Researcher: The target is a plant O-methyltransferase dimerisation domain-containing protein from Acacia crassicarpa: MQKNHEYDVSLHALLLAAAQPYPAILNAAIELNLFKIIGEGSPKGMSPSEIASKLPNPHDSTARRLDRLLFLLASHSVLTCSSSNKVDGDGRTERLYALSPAGKYMFPNEVGASYASISTLYNHPAYMKALGNIKQVILDEEEDLFKKVHGMSIFEYMKRDPTL

The starting design is a 79-residue minibinder: MSDELRKEHLDALAKVIFLSDDPDNDKLVAVINSLKWGLTGFDDDDAYDKFDDAVDELKEAAAEAKANGETEEEFMARR

Predicted structure:
């Protein structure tokens, strides 16, 4: 009882400090089209092996590495996770992944809007480079951090680099 | 590979593990998985396994300390 407050505060602080892998892992899942693959699968969910079979050129570790990625996503509620009756190649109970309501927003579908482009923008190398200097927004008198780092505004950069 | 895990990072995790009443809490699992990705270099399967072992050791140590009536302060001080 008494330590639930300290637990919540400490856990929240650690989650914030350790957060950086999640945006990158979310964007990788978007780029691999995992949300669409899972959404078109069984309502009971898909195993990492089933998902791996939908990717180009899977290797011996693809399913295991997918499970690690998918489990992180499920812990952030963009997927749901359940147990199957099968065991994986390591003897552990196999996890099944299905879309959560939030996960439906990570690819174009019948709900309409997709937030994938926000993730792609924030994970673009040019954007990440500017973010790596964000304390200079406070320290420097000059305006436009993106321009300071890249020599042009984000608007001008986007005209020249269609991958943004 | 376990030699590359820094004490300060493991101590941060040890604190939240000791305070936890539920090792399967979604936020705790998320934090553990984020640290695993961030501290092990993403694609090193051996480092992942060693991180999982370190987490299991922390959970066992925390459970033993709580069973012995230790406070968080006592648990953290002897780490």
């Amino acid at each position: 009882m008494q330590k639930n407050h300290e637990y919540d505060v400490s856990l929240h602080a650690l989650l914030l400090a350790a957060a950086q892998p999640y945006p990158a892992i979310l964007n990788a899942a978007i780029e691999l089209n995992l949300f669409k693959i899972i959404g078109e699968g069984s309502p009971k969910g898909m195993s990492p092996s089933e998902i791996a079979s939908k990717l180009p050129n899977p290797h011996d570790s693809t399913a295991r590495r997918l499970d690690r990625l998918l489990f992180l996503l499920a812990s952030h509620s963009v997927l749901t996770c359940s147990s199957s009756n099968k065991v994986d190649g390591d003897g552990r109970t196999e996890r099944l992944y299905a879309l959560s309501p939030a996960g439906k927003y990570m690819f174009p579908n019948e709900v309409g809007a997709s937030y994938a482009s926000i993730s792609t923008l924030y994970n673009h190398p040019a954007y990440m480079k500017a973010l790596g200097n964000i304390k200079q927004v406070i320290l420097d008198e000059e305006e436009d951090l993106f321009k300071k780092v890249h020599g042009m505004s984000i608007f001008e950069y986007m005209k020249r680099d269609p991958t943004l | 590979m376990s030699d590359e895990l820094r004490k300060e990072h493991l101590d941060a995790l040890a604190k939240v593990i000791f305070l936890s009443d539920d090792p399967d809490n979604d936020k705790l699992v998320a934090v553990i998985n984020s640290l695993k990705w961030g501290l092990t270099g993403f694609d090193d399967d051996d480092a992942y396994d060693k991180f999982d072992d370190a987490v299991d050791e922390l959970k066992e140590a925390a459970a033993e300390a709580k069973a012995n009536g230790e406070t968080e302060e006592e648990f953290m001080a002897r780490r």

What does the site look like?

Modeller: It is helical and largely hydrophobic. The binder's first helix lies against target E6, Y7, S10, L11 and L14. Its second covers a broad surface including target L15, A18, I25, L69, F71, L72 and H76, and its third brings acidic residues to target R64, R65 and R68. All the structures and binding effects we discuss are computed predictions, not measurements. Each mutant is compared with the baseline, the best design so far.

Researcher: Is the binder mutation S20->A a predicted upgrade or downgrade for binding?

Modeller: Neither; a sideways move, so the baseline stays. Serine and alanine in this loop both rest against target Y7, suggesting that the hydroxyl is dispensable.

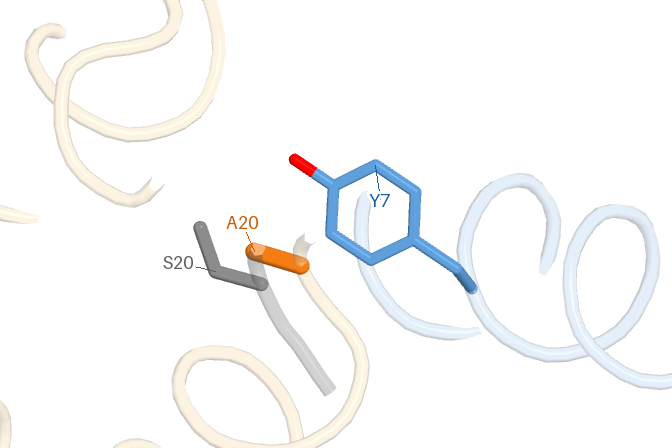
S20->A beside target Y7, with the old side chain gray, the new one orange and target residues blue. Throughout, dashed lines are the polar contacts of just the one model drawn; the discussion ignores those that don't recur across predictions.

Researcher: Is complex formation favoured or disfavoured by E72->S?

Modeller: Neither, in the prediction, and the baseline stands. E72, in the binder's fourth helix, sits near the like charge of target E6. Serine removes that pairing but makes no steady contact, and binder D45 loses its salt bridge to target R65.

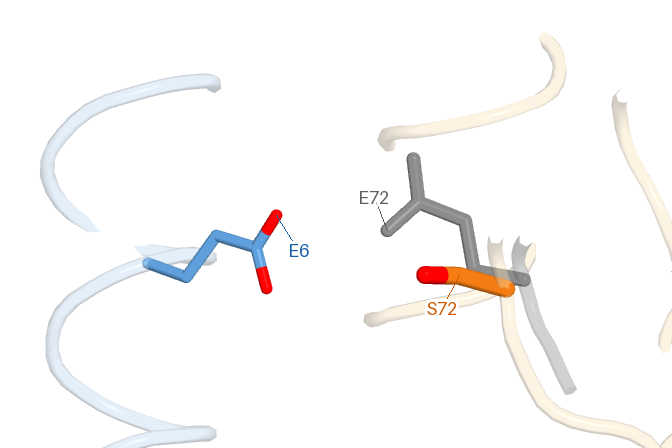
E72->S, shown with target E6.

Researcher: What is your best estimate of how L28->A affects binding?

Modeller: It weakens it, by this estimate, so leucine stays. L28, in the second helix, only grazes target Y7 and L11, yet the mutant cannot be placed confidently on the target. Leucine may support the binder's own packing, which its sparse target contacts would not reveal.

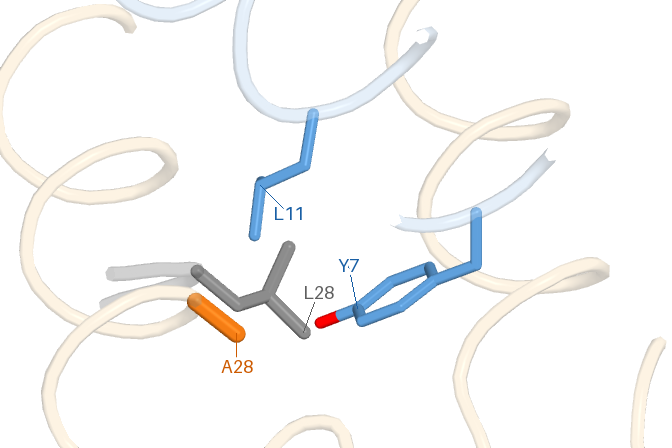
L28->A, shown with target Y7 and L11.

Researcher: Does A30->E/E72->P disrupt association?

Modeller: No, predicted association is about the same, and neither mutation is kept. In the second helix, A30 touches target H76; glutamate hydrogen-bonds to it and also reaches target L15 and S75. Proline trades the repulsion from target E6 for contact with target K3. Binder K27 and W37 gain contacts too, yet the additions bring no net benefit.

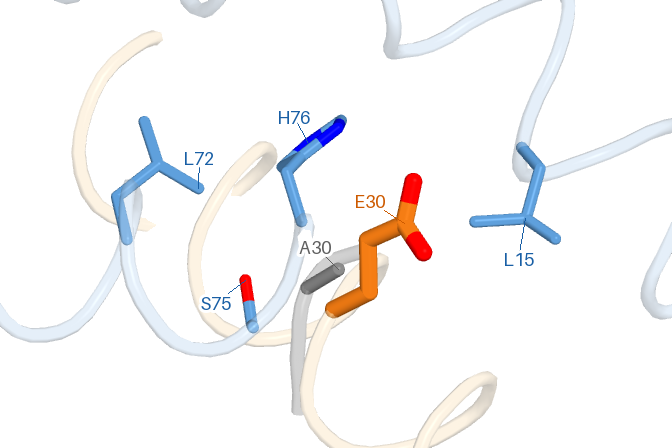
A30->E, shown with target L15, L72, S75 and H76.

Researcher: Is D43->R an upgrade or a downgrade?

Modeller: A sideways move in predicted binding, leaving the baseline unchanged. The backbone of binder loop residue D43 hydrogen-bonds to target R65. Arginine holds no steady contact, and binder D45 also loses its salt bridge to R65, which therefore seems peripheral.

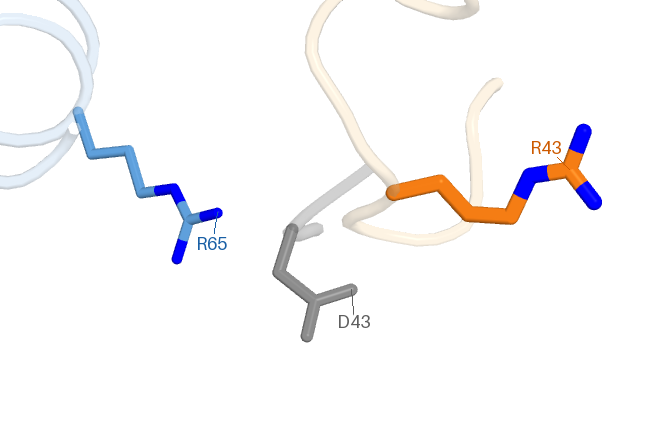
D43->R, shown with target R65.

Researcher: And is complex formation favoured by D43->Q?

Modeller: It is predicted to be unaffected, so aspartate remains. Glutamine also gives up the bond to target R65. With negative, positive and neutral residues faring alike, charge appears to matter little here.

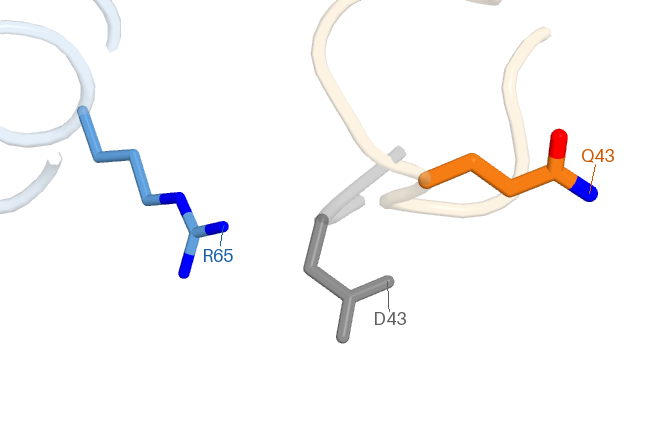
D43->Q, shown with target R65.

Researcher: Would you estimate that N33->E strengthens, weakens or preserves binding?

Modeller: Strengthens, by this estimate, and it becomes the baseline. In the second helix, asparagine lies against target L72, while glutamate spans both L72 and F71. Binder K15 gains packing against target E6, and binder V29 against target S75. The longer side chain probably covers more hydrophobic surface, and glutamate also suits a helix better.

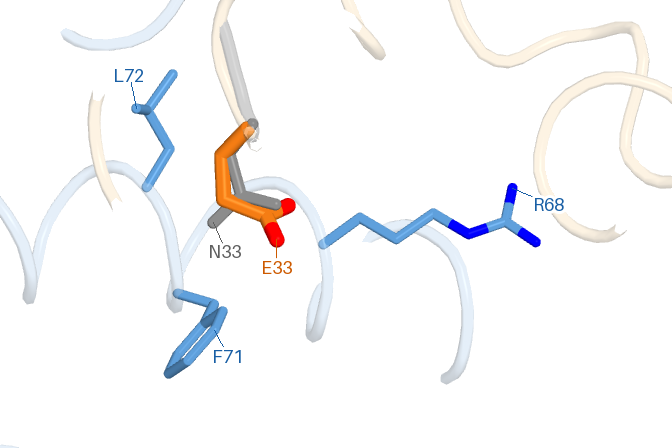
N33->E, shown with target R68, F71 and L72.

Researcher: Does A12->Q/D43->E disrupt association?

Modeller: No, it is modelled as essentially unchanged, and the baseline holds. A12 in the first helix brushes target L14, and D43 now only brushes target R65. Neither longer replacement finds a steady partner, although binder W37 picks up target L72.

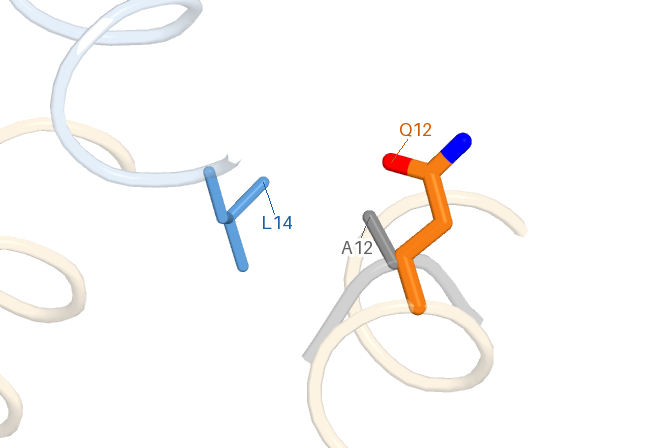
A12->Q, shown with target L14.

Researcher: For binding, is L13->F/S34->F an upgrade or a downgrade?

Modeller: A large predicted downgrade, so both are dropped. L13 in the first helix has slight contact with target L14. S34 in the second sits against target A18 and hydrogen-bonds to its backbone. The mutant has no reliable bound arrangement. A rigid ring may fit poorly at either position, but the pair does not tell us which.

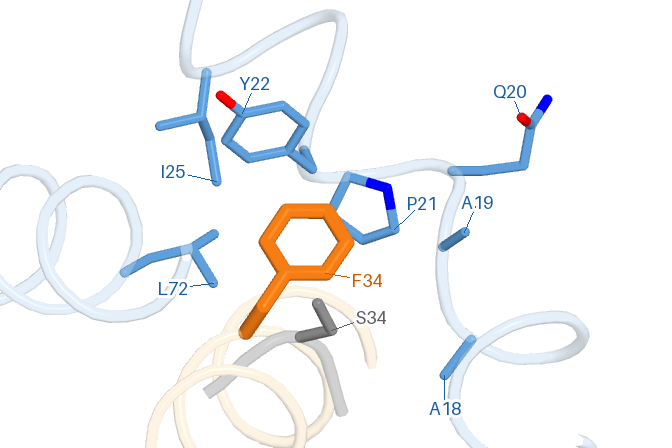
S34->F laid onto the earlier design's pose, with target A18, A19, Q20, P21, Y22, I25 and L72.

Researcher: Is complex formation favoured or disfavoured by N25->D?

Modeller: Favoured, in the prediction, and this is the new baseline. The loop asparagine just skims target Y7 and L11, whereas aspartate hydrogen-bonds to Y7. A carboxylate is a good acceptor for a tyrosine hydroxyl, and that plausibly outweighs a bond lost between binder D45 and target S61.

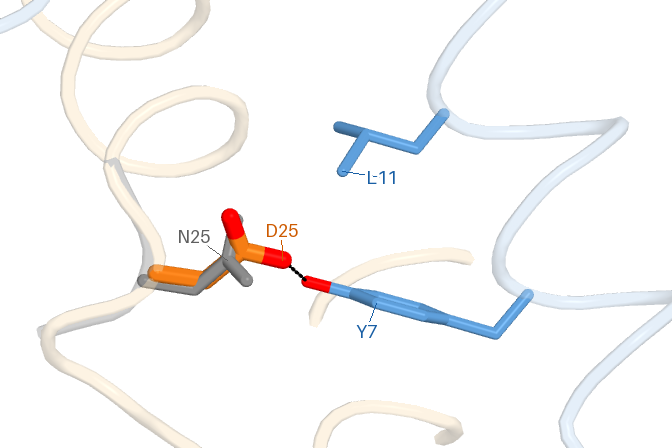
N25->D, shown with target Y7 and L11.

Researcher: What is your estimate for binding with K27->E?

Modeller: Weaker, by this estimate, so lysine stays. Both residues lie against target L11 from the start of the second helix. However, binder K15, L28 and V29 lose packing against target E6, L11 and S75, respectively. Another negative charge beside the binder's aspartate-rich loop may unsettle this region.

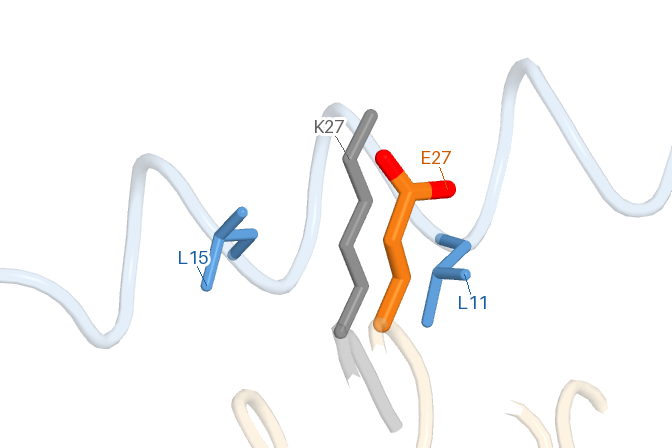
K27->E, shown with target L11 and L15.

Researcher: Does D21->S/L28->F disrupt association?

Modeller: Yes, predicted association suffers, and neither is kept. Loop position 21 shifts its faint contact from target N4 to Q2. L28 sits against target L11 in this baseline, but phenylalanine only grazes L11 and Y7. Binder L35 gains target L14, while binder K15 loses packing on target E6 and binder D49 its salt bridge to target R68. Together with L28->A, this hints that leucine fits best, though D21->S could share the blame.

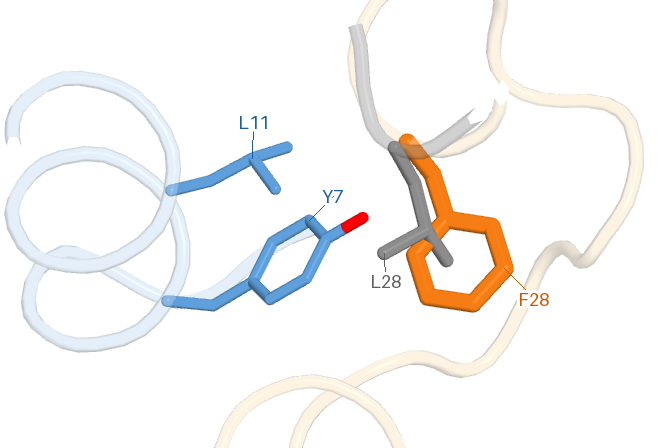
L28->F, shown with target Y7 and L11.

Researcher: Is S34->L an upgrade or a downgrade?

Modeller: A large upgrade in predicted binding, and it becomes the baseline. Serine touches only target A18; leucine reaches A18, A19, Y22 and H76, while binder V29 lets go of target S75. Leucine appears to fill a hydrophobic hollow that serine leaves mostly empty. The earlier phenylalanine may have had the wrong shape, or been let down by L13->F.

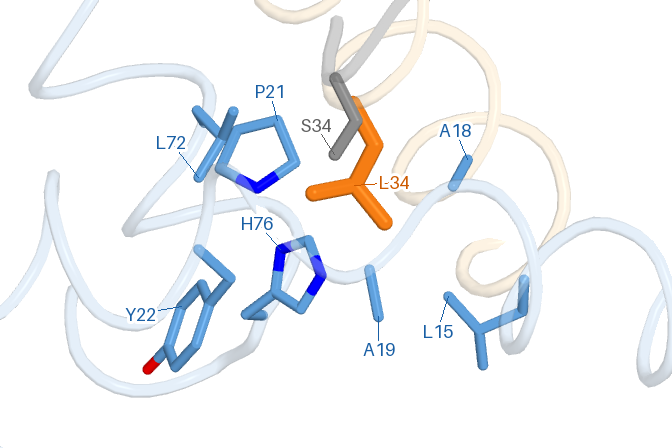
S34->L, shown with target L15, A18, A19, P21, Y22, L72 and H76.

Researcher: Is complex formation favoured or disfavoured by G38->E?

Modeller: Strongly disfavoured, in the model, so glycine stays. From the second helix, G38 lightly touches target P21. Glutamate presses against both P21 and A18, probably crowding a close approach and placing a charge against nonpolar surface.

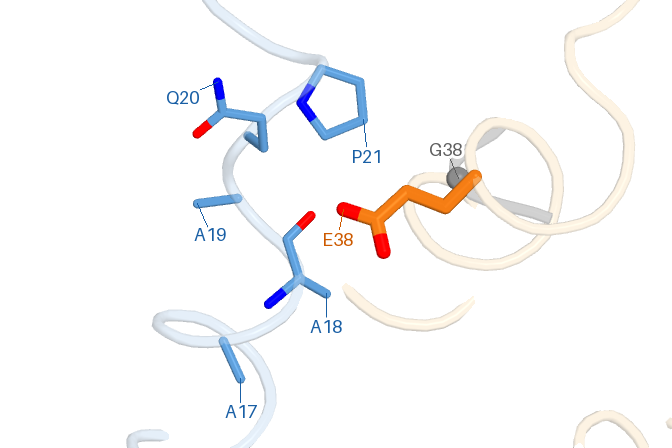
G38->E, shown with target A17, A18, A19, Q20 and P21.

Researcher: Does A30->L strengthen, weaken or preserve binding, by your estimate?

Modeller: Weakens, by this estimate, and alanine is retained. A30 now meets target S75 and H76, and leucine adds target L15. Binder V16 gains target L14, but binder L34 trades target H76 for L72. Glutamate was tolerated here in a double mutant before L34 arrived, so the trouble may be competition between neighbouring leucines rather than size alone.

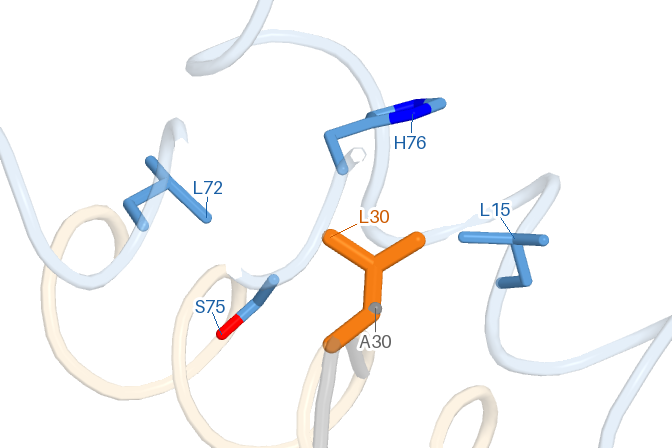
A30->L, shown with target L15, L72, S75 and H76.

Researcher: Does L19->V disrupt association?

Modeller: Yes, it is predicted to, so the baseline stands. Leucine in the first helix covers target E6 and Y7, while valine keeps only Y7. It probably lacks the reach, and its branching near the backbone is less suited to a helix.

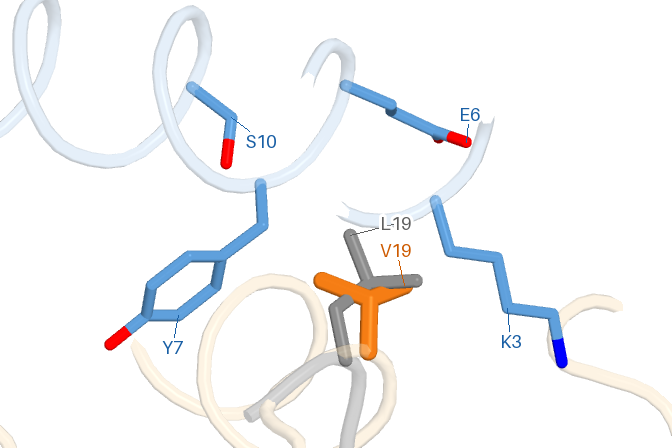
L19->V, shown with target K3, E6, Y7 and S10.

Researcher: Is S20->A/Y48->W an upgrade or a downgrade?

Modeller: A predicted upgrade, and both are carried forward. Position 20 still touches target Y7, and position 48, in the third helix, still lies against target R68. Binder V16 and L35 gain target L14, and the backbone of binder A30 hydrogen-bonds to target H76. Binder K27 and L28 lose target L11, and binder D45 stops packing against target R68. Tryptophan offers arginine a broader aromatic face, and S20->A alone was neutral earlier, which points toward W48. However, it is never tested alone.

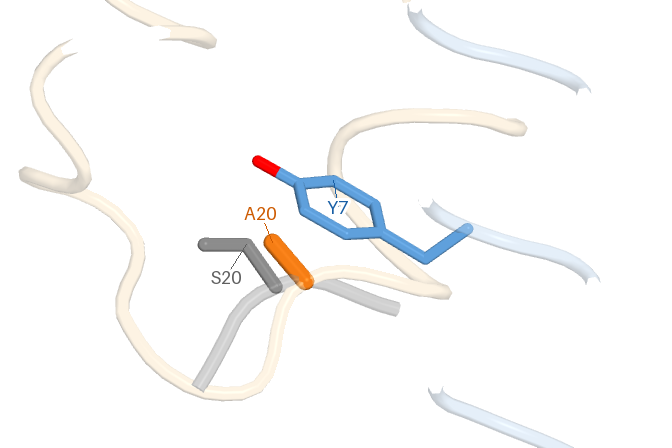
S20->A, shown with target Y7.

Researcher: Which design is best overall?

Modeller: That mutant, which carries S20->A/N25->D/N33->E/S34->L/Y48->W. It has a confidently modelled interface and is predicted to bind far better than the start: MSDELRKEHLDALAKVIFLADDPDDDKLVAVIELLKWGLTGFDDDDAWDKFDDAVDELKEAAAEAKANGETEEEFMARR

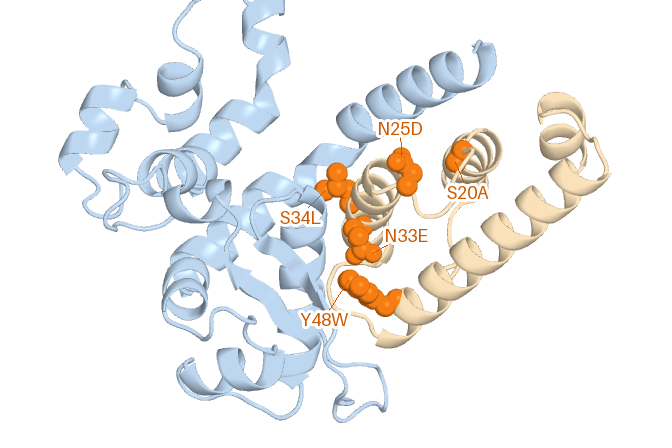
The final complex, with the target pale blue, the binder pale orange and side chains that differ from the start as orange spheres.

Researcher: So what does this target want from a binder?

Modeller: The predictions favour a well-fitted hydrophobic core. Binder V16, V31 and L35 cover the patch around target L11, L14, L15 and A18, and binder W37 lies across target I25, R68, L69 and L72. The largest single gain comes from leucine at binder position 34, against target A18, Y22 and H76.

Around that core, they favour leucine at binder position 19 and aspartate at 25 to engage target Y7, and glutamate at 33 to span target F71 and L72. The target's arginines are met by binder D45, which forms salt bridges to R64 and R68, and by an aromatic residue at 48, probably best as tryptophan.

They favour keeping binder G38, A30, L28 and K27. That means avoiding a bulky charged residue at 38, a leucine at 30 beside L34, an acid at 27, shorter side chains at 19 or 28, and paired phenylalanines at 13 and 34. Binder positions 43 and 72 tolerate varied chemistry and offer little predicted gain.